# Side-chain replacements in a minibinder for HxsD

The target was the His-Xaa-Ser system protein HxsD from Mailhella.

Target sequence: METPFAVSEDGRTGVVYADKLFFSRECVLIVSSIYSEKYYISIAPHEGDRVRITLCEKQGTPVRESLLRSFMNALMDYQVRLDLQKEFGEMRRKIVEYAFSPVK

Starting binder sequence: NNYKGFDADDGAKRVKKFLEENVSPEEQQHILKGVLKELFLDIKYGGPLSRDEQKQFFLVLKKIAEDFPDDKELQSLVKKVEKALN

Predicted starting complex, target first:
Amino acid sequence: METPFAVSEDGRTGVVYADKLFFSRECVLIVSSIYSEKYYISIAPHEGDRVRITLCEKQGTPVRESLLRSFMNALMDYQVRLDLQKEFGEMRRKIVEYAFSPVK
Amino acid sequence: NNYKGFDADDGAKRVKKFLEENVSPEEQQHILKGVLKELFLDIKYGGPLSRDEQKQFFLVLKKIAEDFPDDKELQSLVKKVEKALN
Repeated sequence: METPFAVSEDGRTGVVYADKLFFSRECVLIVSSIYSEKYYISIAPHEGDRVRITLCEKQGTPVRESLLRSFMNALMDYQVRLDLQKEFGEMRRKIVEYAFSPVK
Repeated sequence: NNYKGFDADDGAKRVKKFLEENVSPEEQQHILKGVLKELFLDIKYGGPLSRDEQKQFFLVLKKIAEDFPDDKELQSLVKKVEKALN
């Protein structure tokens, strides 16, 4: 999986490209929402079946590559979470029900 | 007035019975790994269970995982989730 990163020369913005083949609309929106507490986020379509996600500083802290790497890791983690929900969601729901059972 | 409390041993027994009746032992290990991975991510990013419920649910999963001590991936996931809860 390849998701390129770029930080602007002034360190105020960063761009992440997410391939729609691997990252769902829900994944991109939820992860972006998490980061929107500290960064201005914009999301736009991009060529090659990708989504362009731009993070801009809110509080004067530079946007560094480590932030973009964390953002990409969050995309991966959340997409894995969505995929696990699809595969195991019904079974997990039953397991939770049996674990907590009417004894409570 | 009957008071009820959470008991991880009883929870594990109920879940084991459900799994034994519905899936093979190999699939049980697969499901446990998937559910532990989901729990880890729920701890990290938030999920439907409260932190106390996550701890209780983890204790149930940990007790079930004791049946598969040779599954290194499963045991590693148990330790990973336990660390995340502390």

All structures and effects on binding described here are computed predictions, and none was measured.

## E38->Y / E53->H

This mutant was predicted to be harmless, and the starting design remained the parent. In the binder's second helix, Y38 kept the glutamate's packing against target L84 and R92 and added a hydrogen bond to Q85, without evident benefit. In the third helix, H53 only grazed target F100, as E53 had.

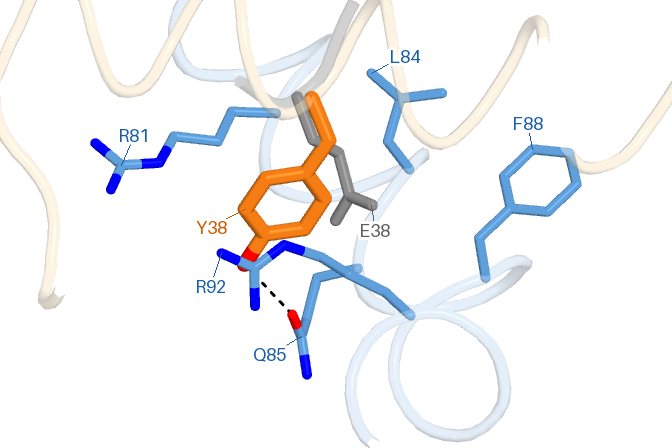
E38->Y near target L84, Q85 and R92, with the old side chain gray, the new one orange and target residues blue. Here and below, any dashes link polar atoms that lie close in one sampled model; only those that persist from model to model count as bonds in the text.

## F18->E / K37->E

The prediction for this pair was harmful. Binder F18, in the first helix, had lain against target M91, K94, I95 and Y98, whereas glutamate reached only Y98. Binder position 37 also lost its packing on target L84. Trading a ring for a carboxylate on a largely nonpolar patch plausibly contributed.

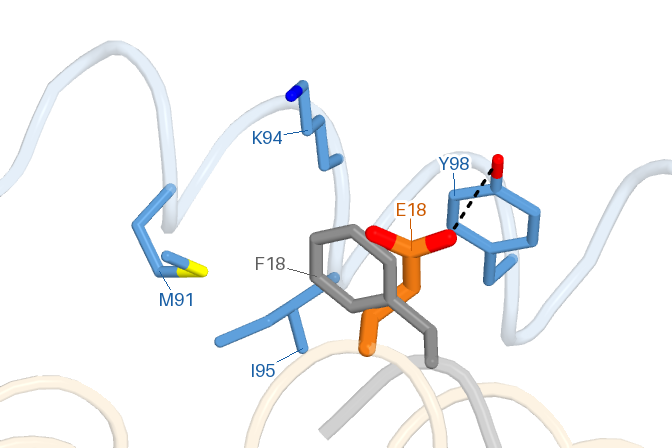
F18->E beside target M91, K94, I95 and Y98.

## K44->F / E53->R

These replacements were predicted to be harmless and were not kept. Binder K44 gave up its salt bridge to target D77, while R53 settled against target F100. Either the bridge mattered little or the new packing offset its loss.

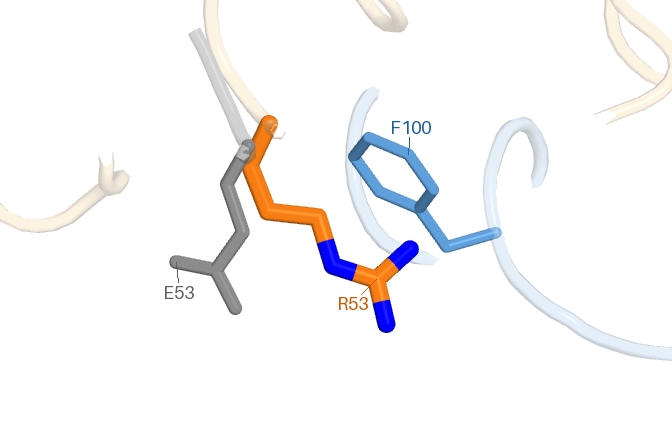
E53->R beside target F100.

## L19->R / Y45->F

This mutant was predicted to be very harmful. Binder Y45 had hydrogen-bonded to target D77; phenylalanine lacked the necessary hydroxyl, although it packed more widely, on target I34, D77, Y78 and R81. Binder R19 lost the leucine's faint contact with target M91 and I95. The missing hydrogen bond or a charge near nonpolar residues could have been responsible.

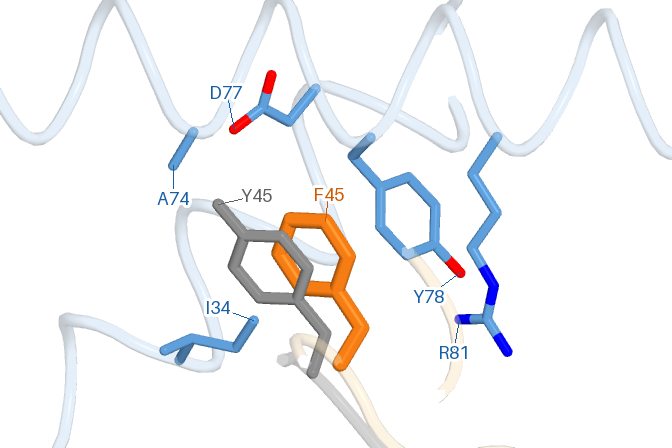
Y45->F among target I34, D77, Y78 and R81.

## F6->L / V15->R

The modelled effect was again very harmful, and the binder could not be placed reliably. In the parent, loop residue F6 rested on target F100, and V15 in the first helix fitted against target I95, Y98 and A99. A long, charged arginine may not have fitted the valine's small nonpolar site.

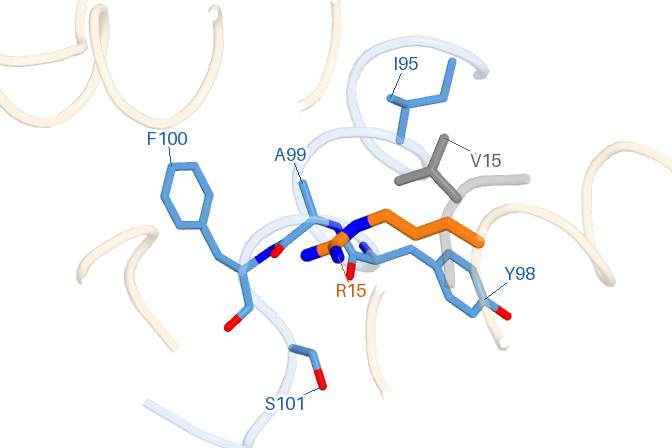
V15->R near target I95, Y98 and A99, with the mutant laid onto the parent's pose.

## G11->Y / E53->K

Together these were predicted to be very harmful, leaving the binding arrangement uncertain. Binder G11 had sat at the edge of contact with target Y98 and A99, where a tyrosine might have lacked room. Binder position 53 had already accepted histidine and arginine, making lysine the less likely cause.

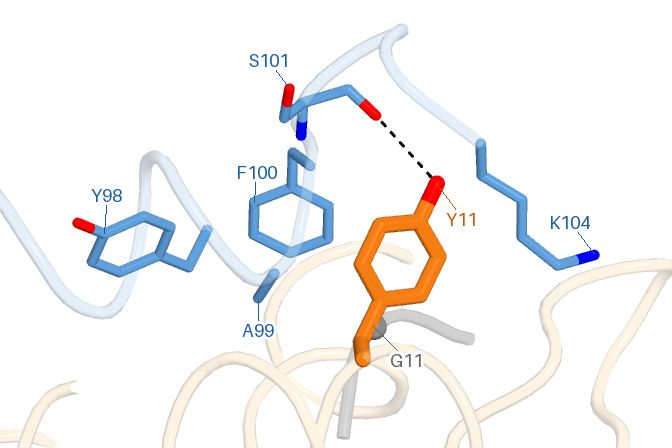
G11->Y near target Y98, A99 and F100.

## F18->A / L61->W

This combination was predicted to be very harmful and yielded no dependable complex. Alanine removed the binder ring that had covered target M91, K94, I95 and Y98. Tryptophan added bulk in the binder's third helix, where L61 had only brushed target I95, and could have disturbed the fold.

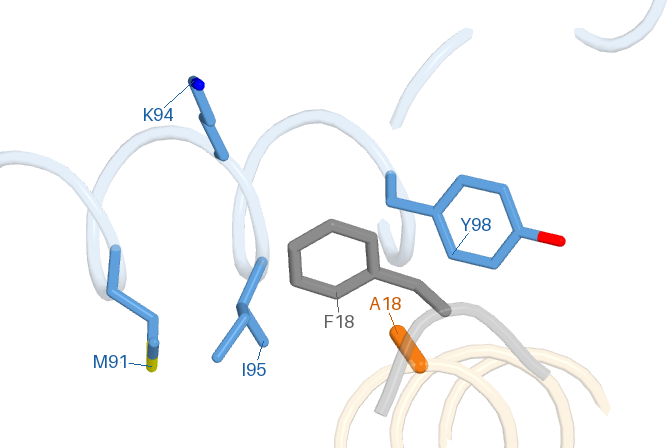
F18->A beside target M91, K94, I95 and Y98.

## F18->L / I31->W

The pair was predicted to be harmful. Binder L18 retained the phenylalanine's partners, and W31 still met target F88 and M91, so those contacts did not explain the result. Farther along the second helix, binder V35 lost target R92 and K37 lost target L84, perhaps because tryptophan shifted the helix.

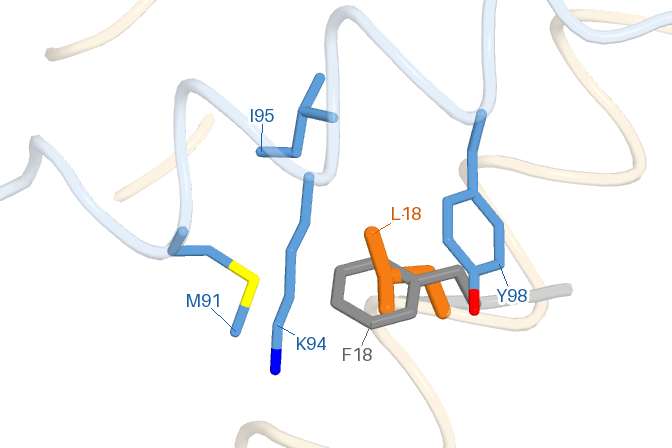
F18->L against target M91, K94, I95 and Y98.

## L19->T / L41->V

Shortening both leucines was predicted to be harmful. Binder T19 packed on target I95, and V41, in the second helix, still met target R81, but binder K37 lost target L84. These contacts offered no clear explanation, though both β-branched replacements generally suit helices less well than leucine.

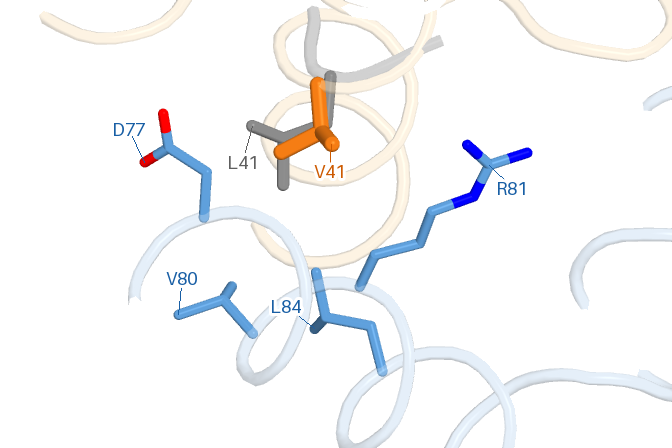
L41->V near target V80, R81 and L84.

## F6->L / F18->I

Here the predicted effect was harmful. Binder L6 still rested on target F100, but I18 kept only target Y98, leaving M91, K94 and I95. Binder D42 also lost its salt bridge to target R92, while E38 gained one to target R81. Because a complex was modelled with L6, the earlier failure of F6->L / V15->R more likely came from arginine.

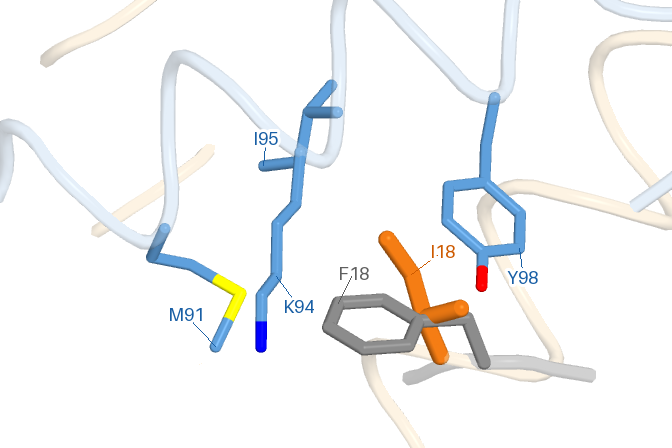
F18->I beside target M91, K94, I95 and Y98.

## H30->R / L41->F

This mutant was predicted to be helpful and became the parent. Binder R30 turned the histidine's hydrogen bond with target E87 into a salt bridge and stayed against target F88. Where binder L41 had met only target R81, phenylalanine spread over D77, V80, R81 and L84. Better charge pairing and broader packing were both plausible contributors.

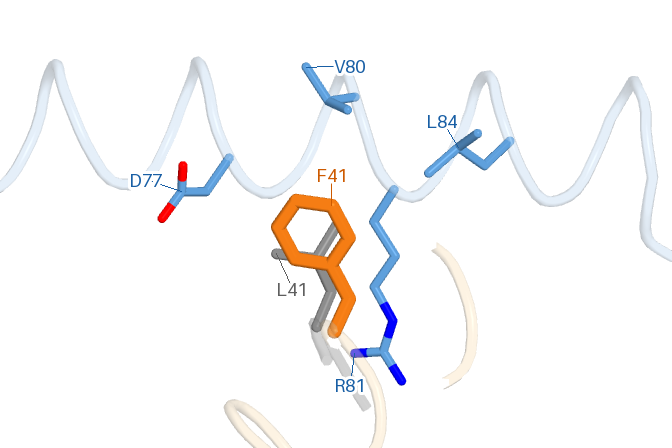
L41->F against target D77, V80, R81 and L84.

## R30->W / F41->M

Replacing both new residues was predicted to be harmful. Binder W30 packed on target E87 and F88 but could not form a salt bridge. Binder M41 retained target V80 and R81 while losing D77 and L84. Both recent gains in contact were thus eroded together.

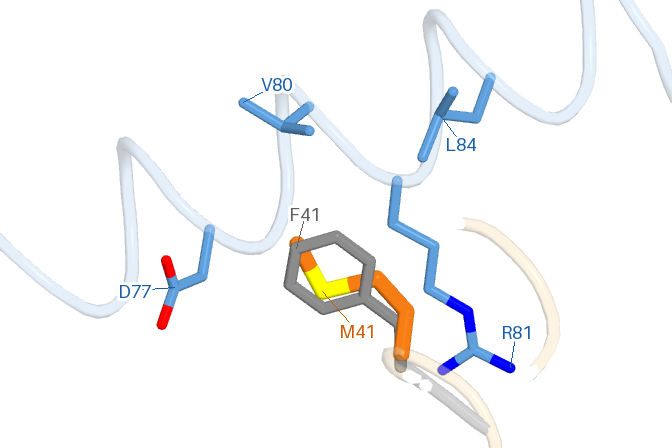
F41->M near target D77, V80, R81 and L84.

## Y3->L / E38->M

The prediction was helpful, and this mutant became the next parent. In the binder's opening loop, L3 reached target F100, whereas tyrosine had made no lasting contact. Binder M38 kept target L84, F88 and R92 and added Q85; a flexible, uncharged chain may have suited that partly nonpolar surface better than glutamate. Binder L19 also came to rest on target I95.

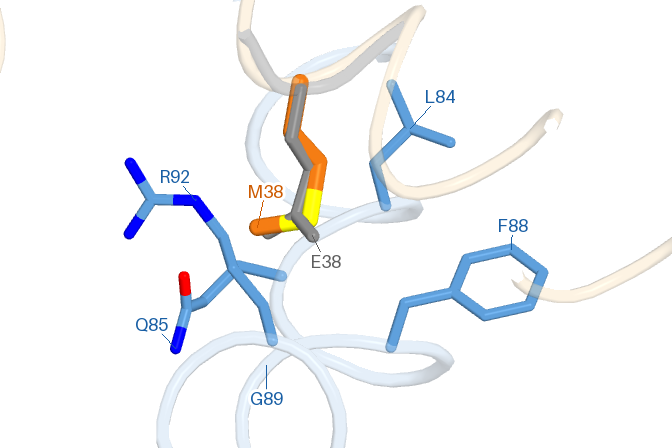
E38->M among target L84, Q85, F88 and R92.

## F18->Y / G46->M

These replacements were predicted to be harmful. Binder Y18 remained on target M91, K94 and Y98, but both it and L19 lost target I95. In the loop after the binder's second helix, M46 lost the backbone hydrogen bond that glycine had made to target R81, possibly because that turn needed glycine's flexibility.

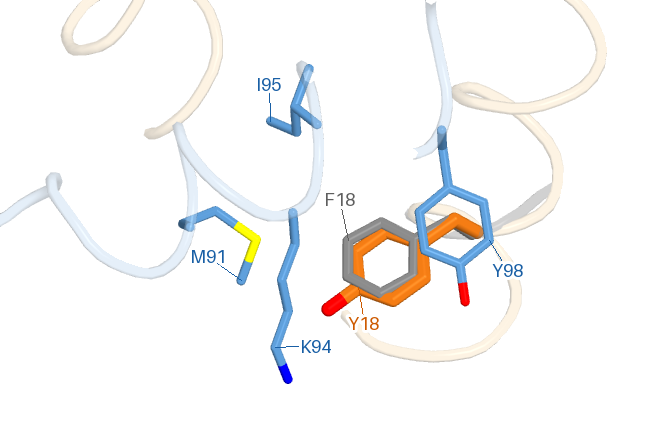
F18->Y beside target M91, K94, I95 and Y98.

## V15->Q / F57->Y

This pair was predicted to be very harmful. Binder Q15 hydrogen-bonded to the backbone of target I95 but lost Y98 and A99. In the binder's third helix, Y57 kept target I95, V96 and F100 but also lost A99. Both replacements brought polar groups into a nonpolar patch, which probably accommodated them poorly.

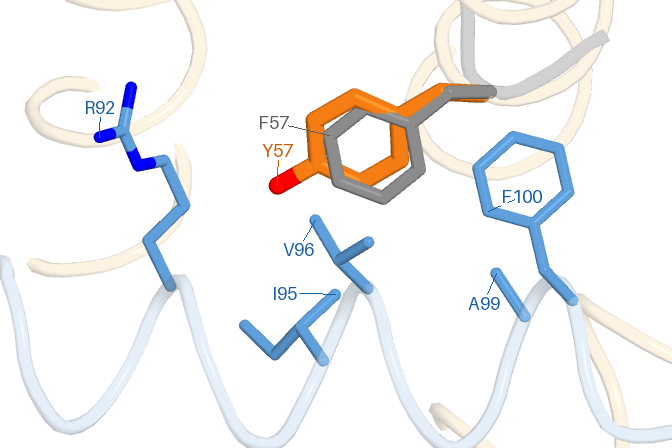
F57->Y beside target I95, V96, A99 and F100.

## F41->N / K44->R

The mutant was predicted to be harmful. Small, polar binder N41 only skimmed target R81, giving up the ring's broad coverage, and binder R44 did not preserve the salt bridge to target D77. That bridge had been lost earlier without net harm, so position 41 was the likelier cause.

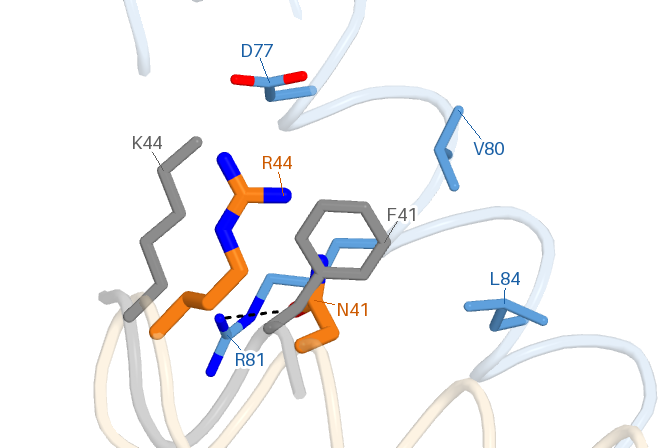
F41->N / K44->R near target D77, V80, R81 and L84.

## M38->Y / Q56->V

Harmful was also the prediction for this pair. Binder Y38 met target L84, Q85 and R92 but missed F88, while V56 stayed on target F100. Tyrosine had roughly matched glutamate at position 38 earlier, consistent with methionine being preferable to both, although V56 could have contributed.

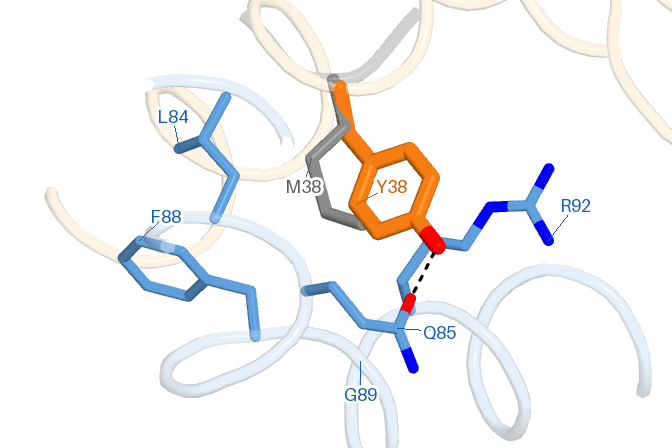
M38->Y near target L84, Q85, F88 and R92.

## N1->Y / R14->W

These were predicted to be harmless, and the parent stood. Binder R14 had hydrogen-bonded to the backbone of target Y98, A99 and S101; tryptophan instead packed on target P102. At the binder's terminus, Y1 newly reached target V96, F100 and K104. The added packing may have balanced the lost hydrogen bonds.

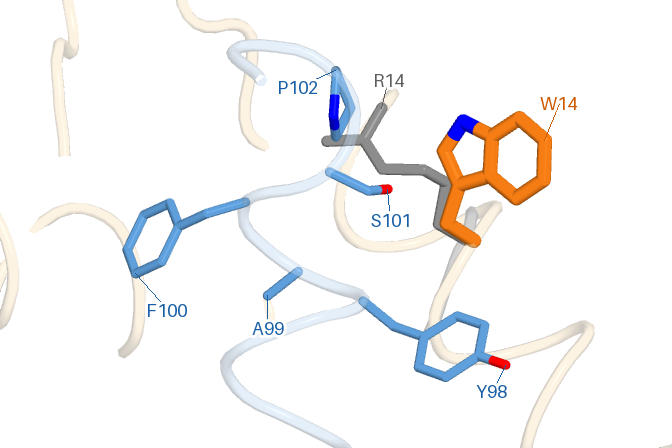
R14->W near target Y98, A99, S101 and P102.

## R30->A / F41->R

This mutant was predicted to be harmless and was not carried forward. Binder A30 lost the salt bridge to target E87 and scarcely reached F88. Binder R41 still lay across target V80, R81 and L84, adding a salt bridge and a backbone hydrogen bond to D77. This suggested that reach mattered more than aromaticity at position 41.

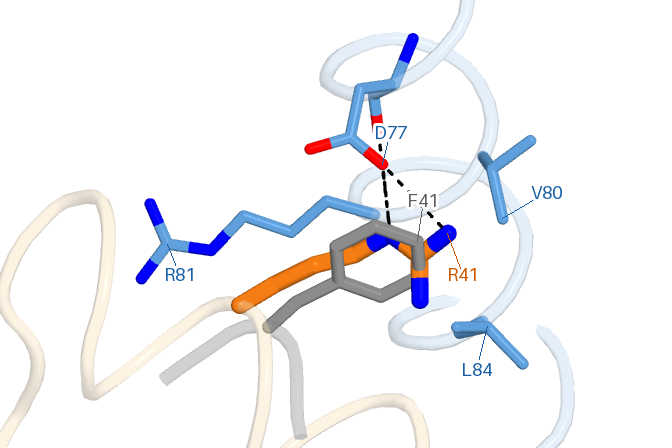
F41->R against target D77, V80, R81 and L84.

## The best design

The best design carried Y3->L / H30->R / E38->M / L41->F. It was predicted to be a large improvement on the start, with a confidently modelled interface.

Final binder sequence: NNLKGFDADDGAKRVKKFLEENVSPEEQQRILKGVLKMLFFDIKYGGPLSRDEQKQFFLVLKKIAEDFPDDKELQSLVKKVEKALN

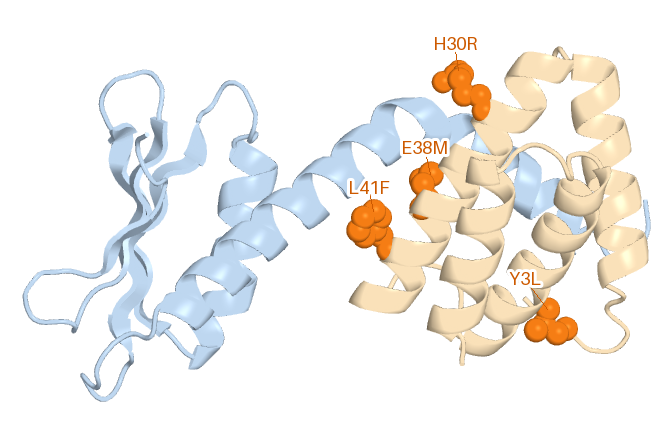
The final complex, with the target pale blue, the binder pale orange and side chains that differ from the start as orange spheres.

## What the target wants

Replacements came in pairs, so single-position preferences remain inferences. The predictions favored nonpolar coverage of target M91, I95, V96, Y98, A99 and F100, supplied chiefly by binder V15, F18 and F57, with L3 and F6 on target F100. Every mutant that replaced F18 fared worse, as did those with polar residues at binder positions 15, 19 or 57, or bulk at 11.

Along target D77 to R92, the predictions favored methionine at binder position 38 and a side chain at 41 that spans target D77 to L84, such as phenylalanine or perhaps arginine. Valine, methionine and asparagine at 41 all appeared in poorer mutants.

The favored polar contacts joined binder R30 to target E87, binder Y45 to target D77 and the backbone of binder G46 to target R81. Binder D42, never varied, paired with target R81 and R92. Binder positions 14, 44 and 53 appeared more tolerant, and extra contacts alone did not guarantee better predicted binding.